A binder for this site has to satisfy several kinds of chemistry at once. Greasy and aromatic side chains sit beside histidines and acids, basic residues lie off to one side, and an exposed strand offers backbone groups that need partners. The target was a matrixin from Catellatospora; matrixins are zinc-dependent proteases whose metal is typically held by histidines. The binder was an 81-residue minibinder. The binding verdicts below were derived from computed structures, as the contacts were, and nothing was measured.

Target sequence: MALPAFSVKPYDYNSLWQVPMDRALSAWNVTPTPVWITKSSSAKSIIVAQQYPGKTWFGLYTPHGSKPDRYFDIKLNSLEISKATTNFDKFVQYNLVHELGHALSLIDNPVTSQVSIMKYGVDFNLYYVPQQYDINDVNNYYN

Starting binder: MTKTVILKNKSFNYLNDLIDYLTSSSKVKANDDGEDIEFDSSDIEILEVVSFYDGPSYILLKYKGEKYRLSEDDGFRKEEN

The predicted pose of the binder on its target:
């Protein structure tokens, strides 16, 4: 996104999905960053959780438009996420925190010895919110 | 059939800067299995950033009716100083 404050279109799911998805937005909003993610019916950006048969990814981020009018789609693959773990609520939260990291211009698998929710193979049972590395990275980009 | 390409002599620390390079440059230089390819950035459409839990992630882009996988591992890793 051009700015770290932006809106997404409201989503409405059962509590198994709604609760961890809302926690992912809160997890970014409580960080010591200029991030402020709200819901607005007029927003162009969407977050959707649905089945994607034959696909093996957990999340997709699709950027749209150009600065200053960027918006995005985030797609969570409910089929693959539901198969992957017994700790469902943390894995949903982790995946959305990760994809929102892309909306905040974070790139996958940063070269660091620190914990980051953008690294491959992170233990989502422990790390399902933005970490200090991710906070610093957002502040470095948008500051 | 989707071809895998890597950026030629470019890396980016931030996704927005990579997206800007792909869509707002006049020319984007990449490599397809040792062969140099040049994209006109005005014809690049970014379809998705594909994340796998264990990697590797890639960017799926469309150029003149063809799909390409742009690899993160070779051309747009964030470097540690």
């Amino acid at each position: 996104m051009a700015l770290p404050a932006f809106s997404v279109k409201p989503y409405d799911y059962n509590s198994l999905w709604q609760v961890p998805m809302d926690r992912a937005l809160s997890a970014w909003n409580v960080t010591p960053t200029p991030v402020w993610i709200t819901k607005s019916s007029s927003a162009k950006s969407i977050i959707v959780a649905q089945q994607y048969p034959g696909k093996t990814w957990f999340g997709l981020y699709t950027p749209h438009g150009s600065k200053p009018d960027r918006y995005f789609d985030i797609k969570l693959n409910s089929l693959e996420i539901s198969k992957a773990t017994t700790n469902f609520d943390k894995f949903v939260q982790y995946n959305l925190v990760h994809e929102l990291g892309h909306a905040l211009s974070l790139i996958d698998n940063p070269v660091t010895s620190q914990v980051s929710i953008m690294k491959y193979g992170v233990d989502f049972n422990l790390y399902y919110v933005p970490q200090q590395y991710d906070i610093n990275d957002v502040n470095n980009y948008y500051n | 059939m989707t071809k895998t390409v890597i950026l030629k002599n470019k890396s980016f620390n931030y996704l927005n800067d990579l997206i800007d390079y792909l869509t707002s440059s006049s020319k984007v230089k990449a490599n397809d299995d040792g062969e140099d390819i040049e994209f006109d950035s005005s014809d690049i459409e970014i379809l998705e950033v594909v994340s796998f839990y264990d990697g590797p992630s890639y960017i799926l882009l469309k150029y003149k009716g063809e799909k390409y996988r742009l690899s993160e591992d070779d051309g747009f890793r964030k470097e540690e100083n």

On the target, the strand ran from F58 to P63, H98, E99 and H102 lay on a helix, and a loop from S105 to Q114 bordered them. The starting binder met the strand with its own fourth strand, residues 46 to 51, while its first helix and its C-terminal tail covered the flanks. It served as the first reference.

Trial 1 was L15F/S57V. L15, on the binder's first helix, packed on the target's Y61, H102 and S105 and made backbone hydrogen bonds to S105. S57, in a loop, hydrogen-bonded to the target's D108. L15F/S57V, compared with the reference, was predicted to reduce affinity for the target greatly. F15 kept its packing and added I107, but V57 lost the side-chain bond to D108, and binder residues Y14 and S51 lost hydrogen bonds too. Valine cannot form such a bond, though the larger ring at 15 may equally have done the harm.

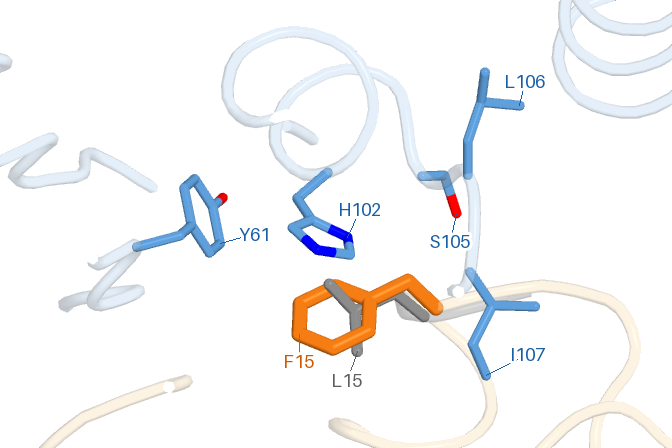
Close-up of L15F with the old side chain in gray, the new one in orange and the target's Y61, H102, S105, L106 and I107 in blue. In every panel, a dashed line is a polar contact in that particular model; the description keeps to bonds found in a majority of the models.

Trial 2 was E72V. E72 sat in a binder loop near the target's D108, a pairing of like charges. The E72V variant, set against the reference, was predicted to be a weaker binder of the target. V72 made no steady contact, and the nearby tail lost K78's backbone pairing with V111. Removing a like charge might have been expected to help, so the contacts do not clearly explain this result.

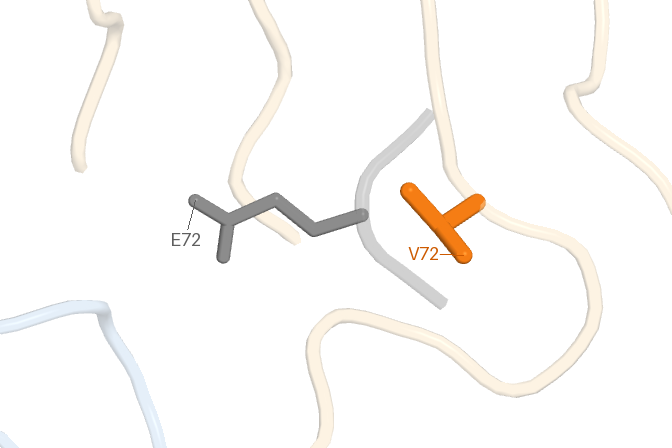
Close-up of E72V, with the old binder laid onto the new pose and no target residue near enough to be drawn.

Trial 3 was F12Y/S57A. The binder's F12, in a loop, only grazed the target's I107; S57 held D108 through its side chain and Y120 through its backbone. The F12Y/S57A mutant was predicted to bind the target less avidly than the reference. Y12 still grazed I107. A57 kept the backbone bond to Y120 but not the side-chain bond to D108, a plausible cause because alanine has no hydroxyl. F12Y was not tested alone.

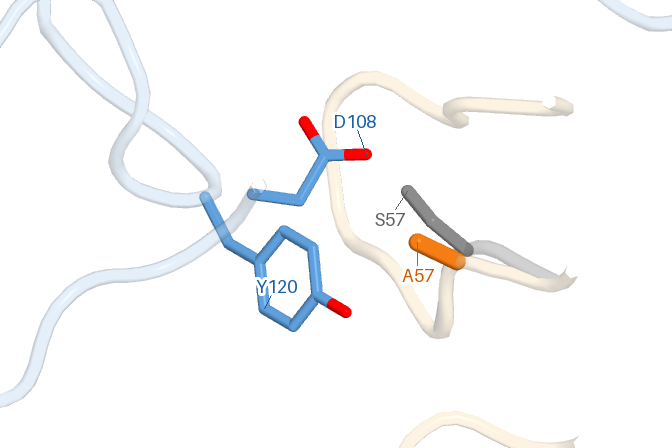
Close-up of S57A beside the target's D108 and Y120.

Trial 4 was N16S/D17V, both on the first helix. N16 hydrogen-bonded to the target's Y141 and the backbone of M1, and its own backbone bonded to S105; D17 merely brushed Y141. Entry for the N16S/D17V variant of this binder. Predicted verdict: impaired binder. S16 bonded to K67 and Y141 but lost M1 and S105, while V17 touched Y141 as lightly as before. Serine's shorter side chain may have cost the M1 contact, although D17V cannot be excluded.

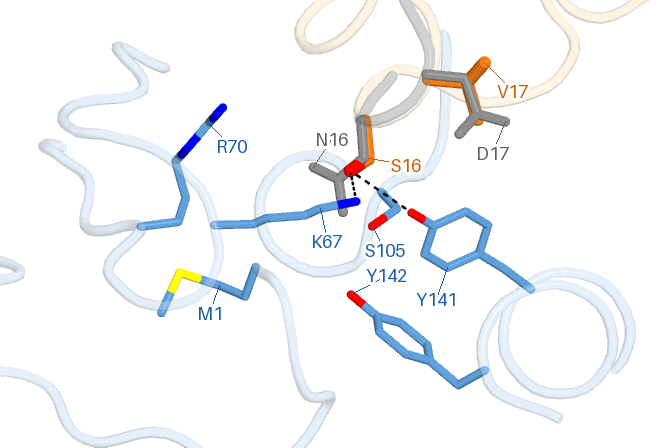
Close-up of N16S and D17V near the target's M1, K67, R70, S105, Y141 and Y142.

Trial 5 was L47T/E80I. L47, on the fourth strand, reached the target's T62 through a backbone hydrogen bond, and E80, in the tail, packed on V111 and T112. L47T/E80I, compared with the reference, was predicted to preserve affinity for the target, and the reference stayed in place. T47 kept its bond and I80 kept V111, though K78 lost its backbone pairing with V111. Position 47 probably tolerated the change because its contact came from the backbone.

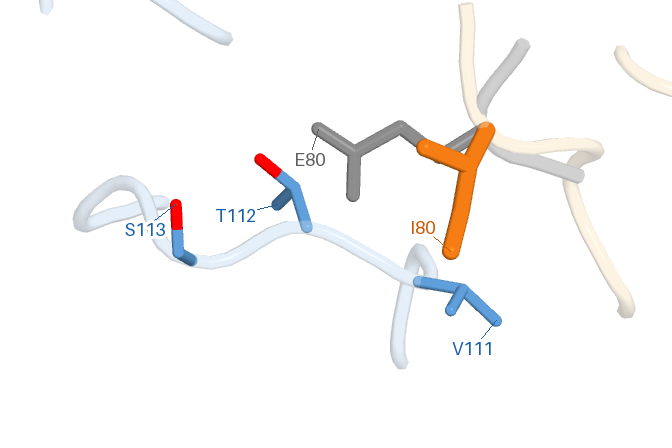
Close-up of E80I with the target's V111, T112 and S113.

Trial 6 was L15N, a return to the helix position that packed on the target's Y61, H102 and S105. The L15N variant, set against the reference, was predicted to be a far weaker binder of the target. The model no longer placed the binder with confidence, so there were no new contacts to read. A polar amide was probably a poor substitute for leucine's greasy packing.

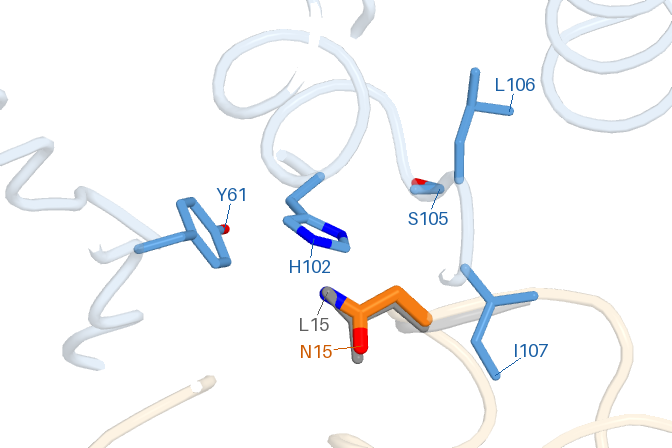
Close-up of L15N with the target's Y61, H102, S105, L106 and I107.

Trial 7 was F76D. F76, in a loop near the C-terminus, packed on the target's I107. The F76D mutant was predicted to bind the target less avidly than the reference. D76 made no steady contact; R77 gained a bond to the backbone of D108, but K78 lost its packing on P110 and D137 and its pairing with V111. A charged side chain likely had little to offer a greasy isoleucine.

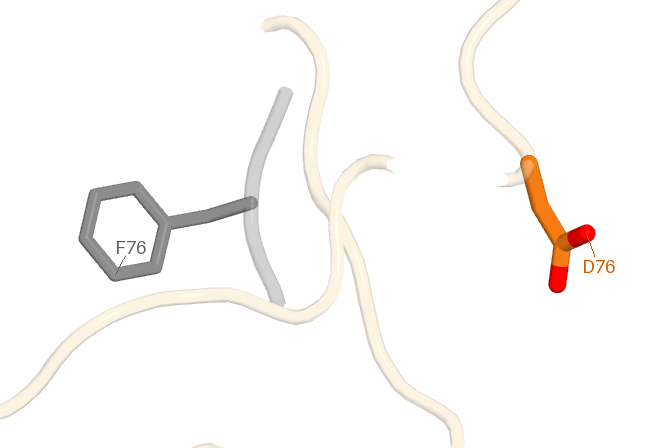
Close-up of F76D, with the old binder laid onto the new pose and no target residue near enough to be drawn.

Trial 8 was Y53A. Y53, in the loop after the fourth strand, packed among the target's F58, Y94, G121, V122 and F124, and its side chain hydrogen-bonded to the backbone of G121 and V122. Entry for the Y53A variant of this binder. Predicted verdict: impaired binder. A53 touched only F58 and F91, keeping its backbone pairing with G121. The loss of a large aromatic ring and its hydroxyl probably accounts for the drop.

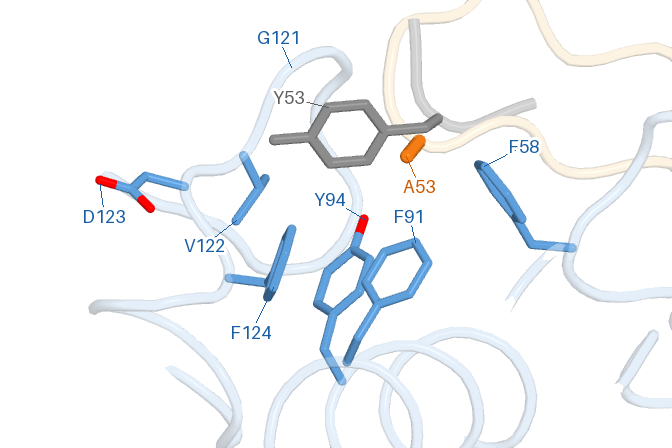
Close-up of Y53A with the target's F58, F91, Y94, G121, V122, D123 and F124.

Trial 9 was V49L/Y53E. V49, on the fourth strand, packed on the target's Y61 and H102 and paired with Y61 through its backbone; Y53 filled the aromatic pocket just described. V49L/Y53E, compared with the reference, was predicted to reduce affinity for the target. L49 kept every contact, whereas E53 packed only on F58 and kept the backbone pairing with G121. A charged side chain probably suited the aromatic pocket poorly, though the pair was not separated.

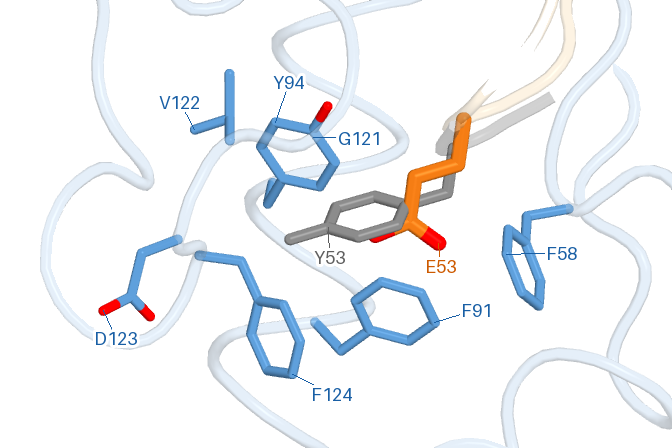
Close-up of Y53E with the target's F58, F91, Y94, G121, V122, D123 and F124.

Trial 10 was D20Q. D20, on the first helix, formed salt bridges with the target's K67 and R70. The D20Q variant, set against the reference, was predicted to be a weaker binder of the target. Q20 made no steady contact. Glutamine is neutral and cannot form a salt bridge, which is the likely reason.

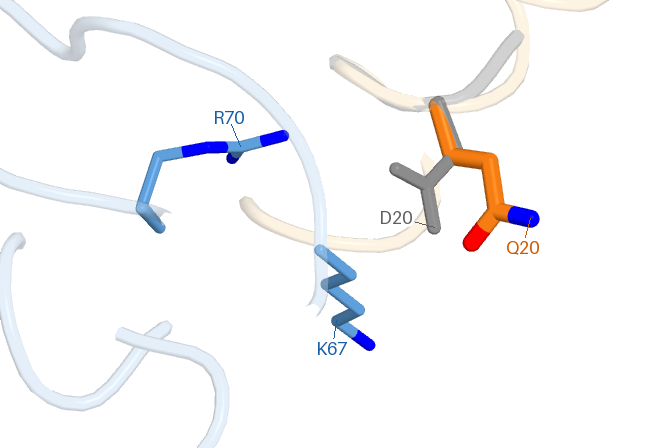
Close-up of D20Q with the target's K67 and R70.

Trial 11 was S51D/F76V. S51, at the end of the fourth strand, hydrogen-bonded to the target's H102 and D108, and F76 packed on I107. The S51D/F76V mutant was predicted to bind the target more avidly than the reference, and it became the new reference. D51 hydrogen-bonded to both H98 and H102 and paired through its backbone with F58 and G59, despite the like charges of E99 and D108 nearby. V76 still packed on I107. An acid probably suited the two histidines, but the pair left the credit unassigned.

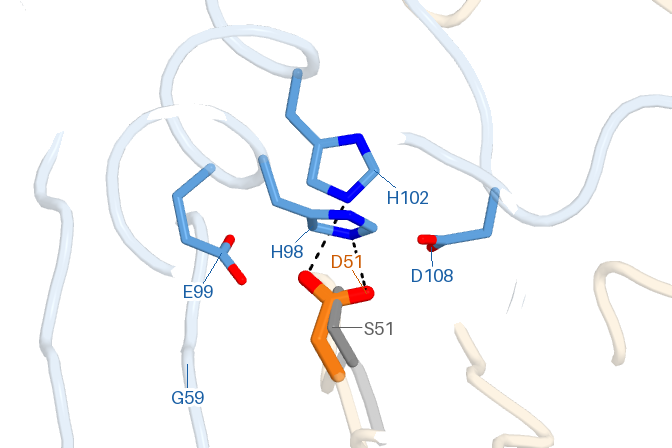
Close-up of S51D with the target's G59, H98, E99, H102 and D108.

Trial 12 was D51E, which kept the acid contacting H98 and H102 but lengthened its side chain. Entry for the D51E variant of this binder. Predicted verdict: severely impaired binder. The model gave no trustworthy placement, so no contacts could be compared. The likely problem was size, since the charge was unchanged.

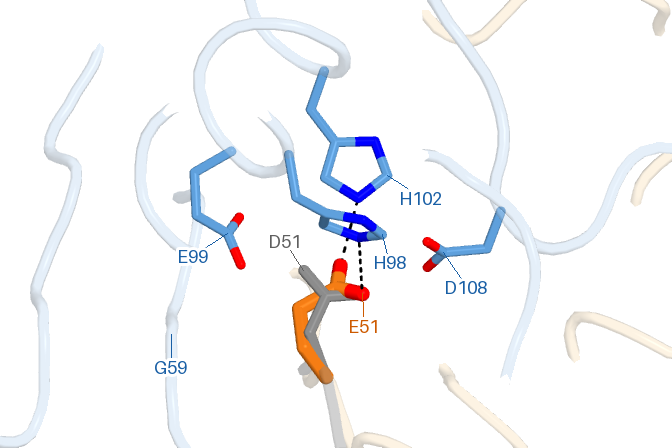
Close-up of D51E with the target's G59, H98, E99, H102 and D108.

Trial 13 was D51S, which restored the original serine in place of the aspartate but left V76 alone. D51S, compared with the reference, was predicted to reduce affinity for the target. S51 bonded to H102 and D108, losing H98 and the backbone pairing with F58 and G59. This isolated position 51, and suggested that the aspartate contributed to the gain in trial 11.

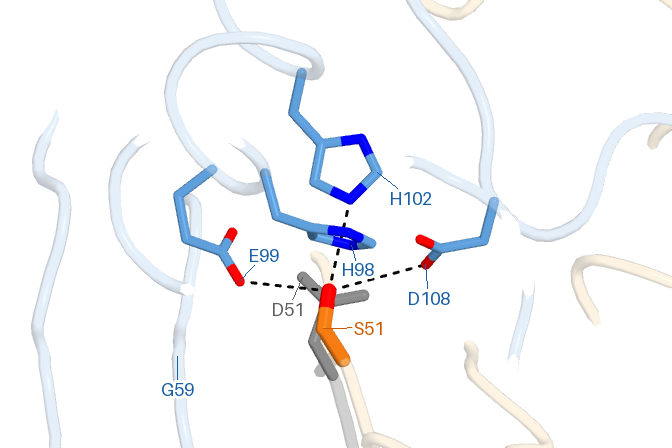
Close-up of D51S with the target's G59, H98, E99, H102 and D108.

Trial 14 was I19R/E72L. I19, on the first helix, packed on the target's P63. E72 now hydrogen-bonded to the backbone of D108, despite the like charge. The I19R/E72L variant, set against the reference, was predicted to be a far weaker binder of the target. Neither new residue could be placed with confidence. Arginine's charge may have fitted P63 badly, but E72L could also have contributed.

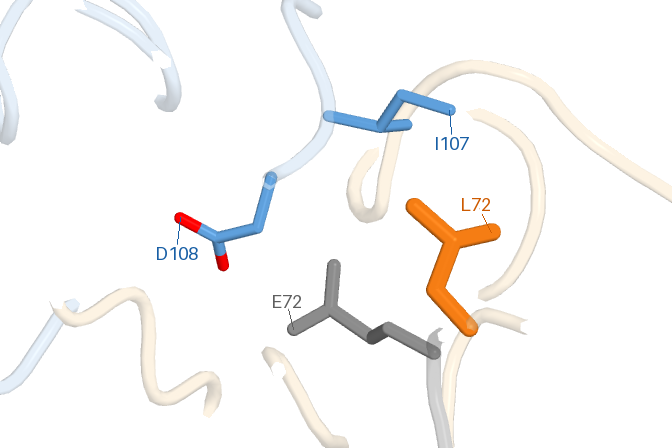
Close-up of E72L, with the variant laid onto the earlier design's pose near the target's I107 and D108.

Trial 15 was F52L/E79V. F52, just past the fourth strand, packed on the target's T56 and W57; E79, in the tail, grazed V111 and Y133. The F52L/E79V mutant was predicted to bind the target less avidly than the reference. L52 kept W57 but lost T56, and V79 grazed only V111. Leucine lacks the aromatic ring that had faced W57, a possible reason, though E79V was not ruled out.

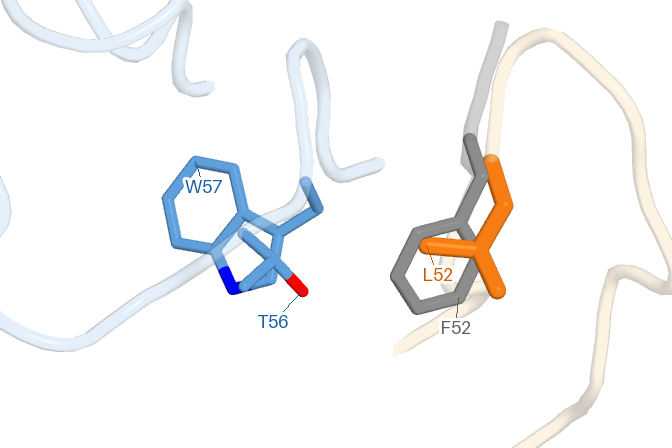
Close-up of F52L with the target's T56 and W57.

Trial 16 was K78R. K78, in the tail, formed a salt bridge with the target's D137 and packed on I107, P110 and Y133. Entry for the K78R variant of this binder. Predicted verdict: equivalent binder, so the reference was retained. R78 kept the salt bridge, I107 and P110 but lost Y133. The shared positive charge probably explains the tolerance.

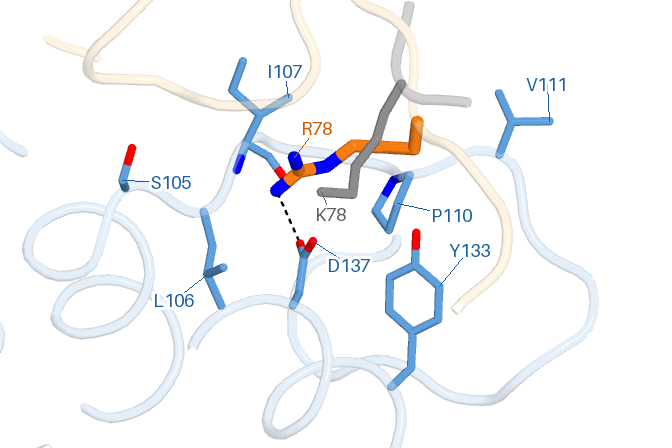
Close-up of K78R with the target's S105, L106, I107, P110, V111, Y133 and D137.

Trial 17 was Y14R/V50L. Y14, just before the first helix, packed on the target's D137 and Y141, and V50, on the fourth strand, packed on W57 and L60. Y14R/V50L, compared with the reference, was predicted to reduce affinity for the target greatly. No reliable pose emerged. Arginine lacks the ring that tyrosine set against Y141, but the longer leucine at 50 could be to blame instead.

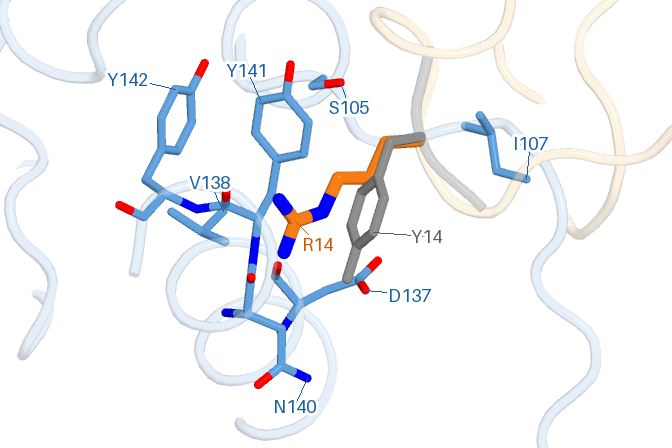
Close-up of Y14R, with the variant laid onto the earlier design's pose near the target's S105, I107, D137, V138, N140, Y141 and Y142.

Trial 18 was E48A. E48, on the fourth strand, lay against the target's L60. The E48A variant, set against the reference, was predicted to be a stronger binder of the target, and it became the new reference. A48 still packed on L60, while E72 and D73 lost hydrogen bonds to D108 and Y120. A small, uncharged side chain probably sat more comfortably against leucine than a glutamate did.

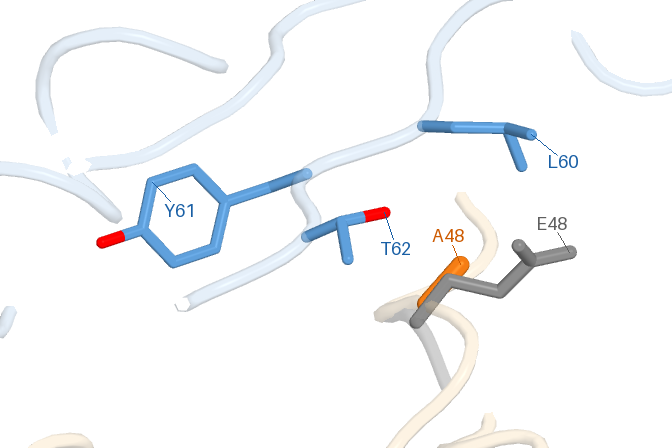
Close-up of E48A with the target's L60, Y61 and T62.

Trial 19 was D54I/K67E. The binder's D54, in a loop, brushed the target's Y120 and G121, and the binder's own K67 made no steady contact. The D54I/K67E mutant was predicted to bind the target just as the reference did, and was not carried forward. I54 brushed the same residues and E67 still touched nothing. D73 regained its bond to Y120, while S57 and K78 lost their side-chain links to D108 and D137. Both positions were probably too peripheral to matter much.

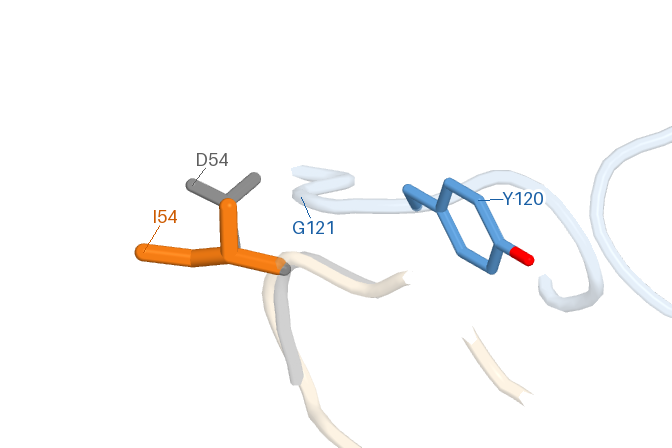
Close-up of D54I with the target's Y120 and G121.

The best design overall was therefore the one from trial 18, carrying E48A, S51D and F76V. It was predicted to bind far better than the starting binder.

Final binder: MTKTVILKNKSFNYLNDLIDYLTSSSKVKANDDGEDIEFDSSDIEILAVVDFYDGPSYILLKYKGEKYRLSEDDGVRKEEN

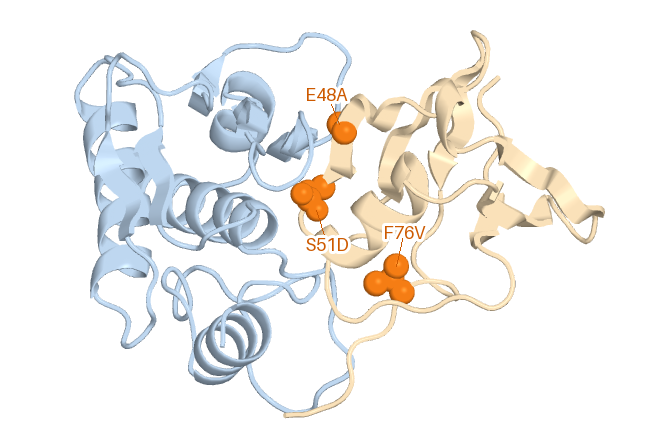
The whole final complex, with the target in pale blue, the binder in pale orange and the side chains that differ from the start as orange spheres.

Taken together, the predictions favored a binder whose fourth strand ran along the target's F58 to T62 and placed an aspartate at 51, facing H98 and H102. Serine there was predicted to be weaker and glutamate much weaker, so both charge and length seemed to count. Next to it, position 48 favored a small, uncharged residue against L60.

Leucine suited position 15, between Y61, H102 and S105: asparagine was predicted to fare far worse, as was phenylalanine, though only alongside S57V. Position 53 wanted tyrosine for the aromatic pocket around F58 and Y94, and position 20 an acid for K67 and R70. Position 76 wanted a greasy residue on I107; valine served within a winning pair, while aspartate did not. Position 78 accepted either lysine or arginine opposite D137.

Other advice is less certain. Keeping S57, N16, I19, F52 and Y14 was favored only through paired mutations, and S57's bond to D108 disappeared once without a predicted loss. E72 was better kept, for reasons the contacts leave unclear. The main things to avoid were charge against the greasy patches, loss of the acid facing the basic pair, and the assumption that a similar side chain will fit where length matters.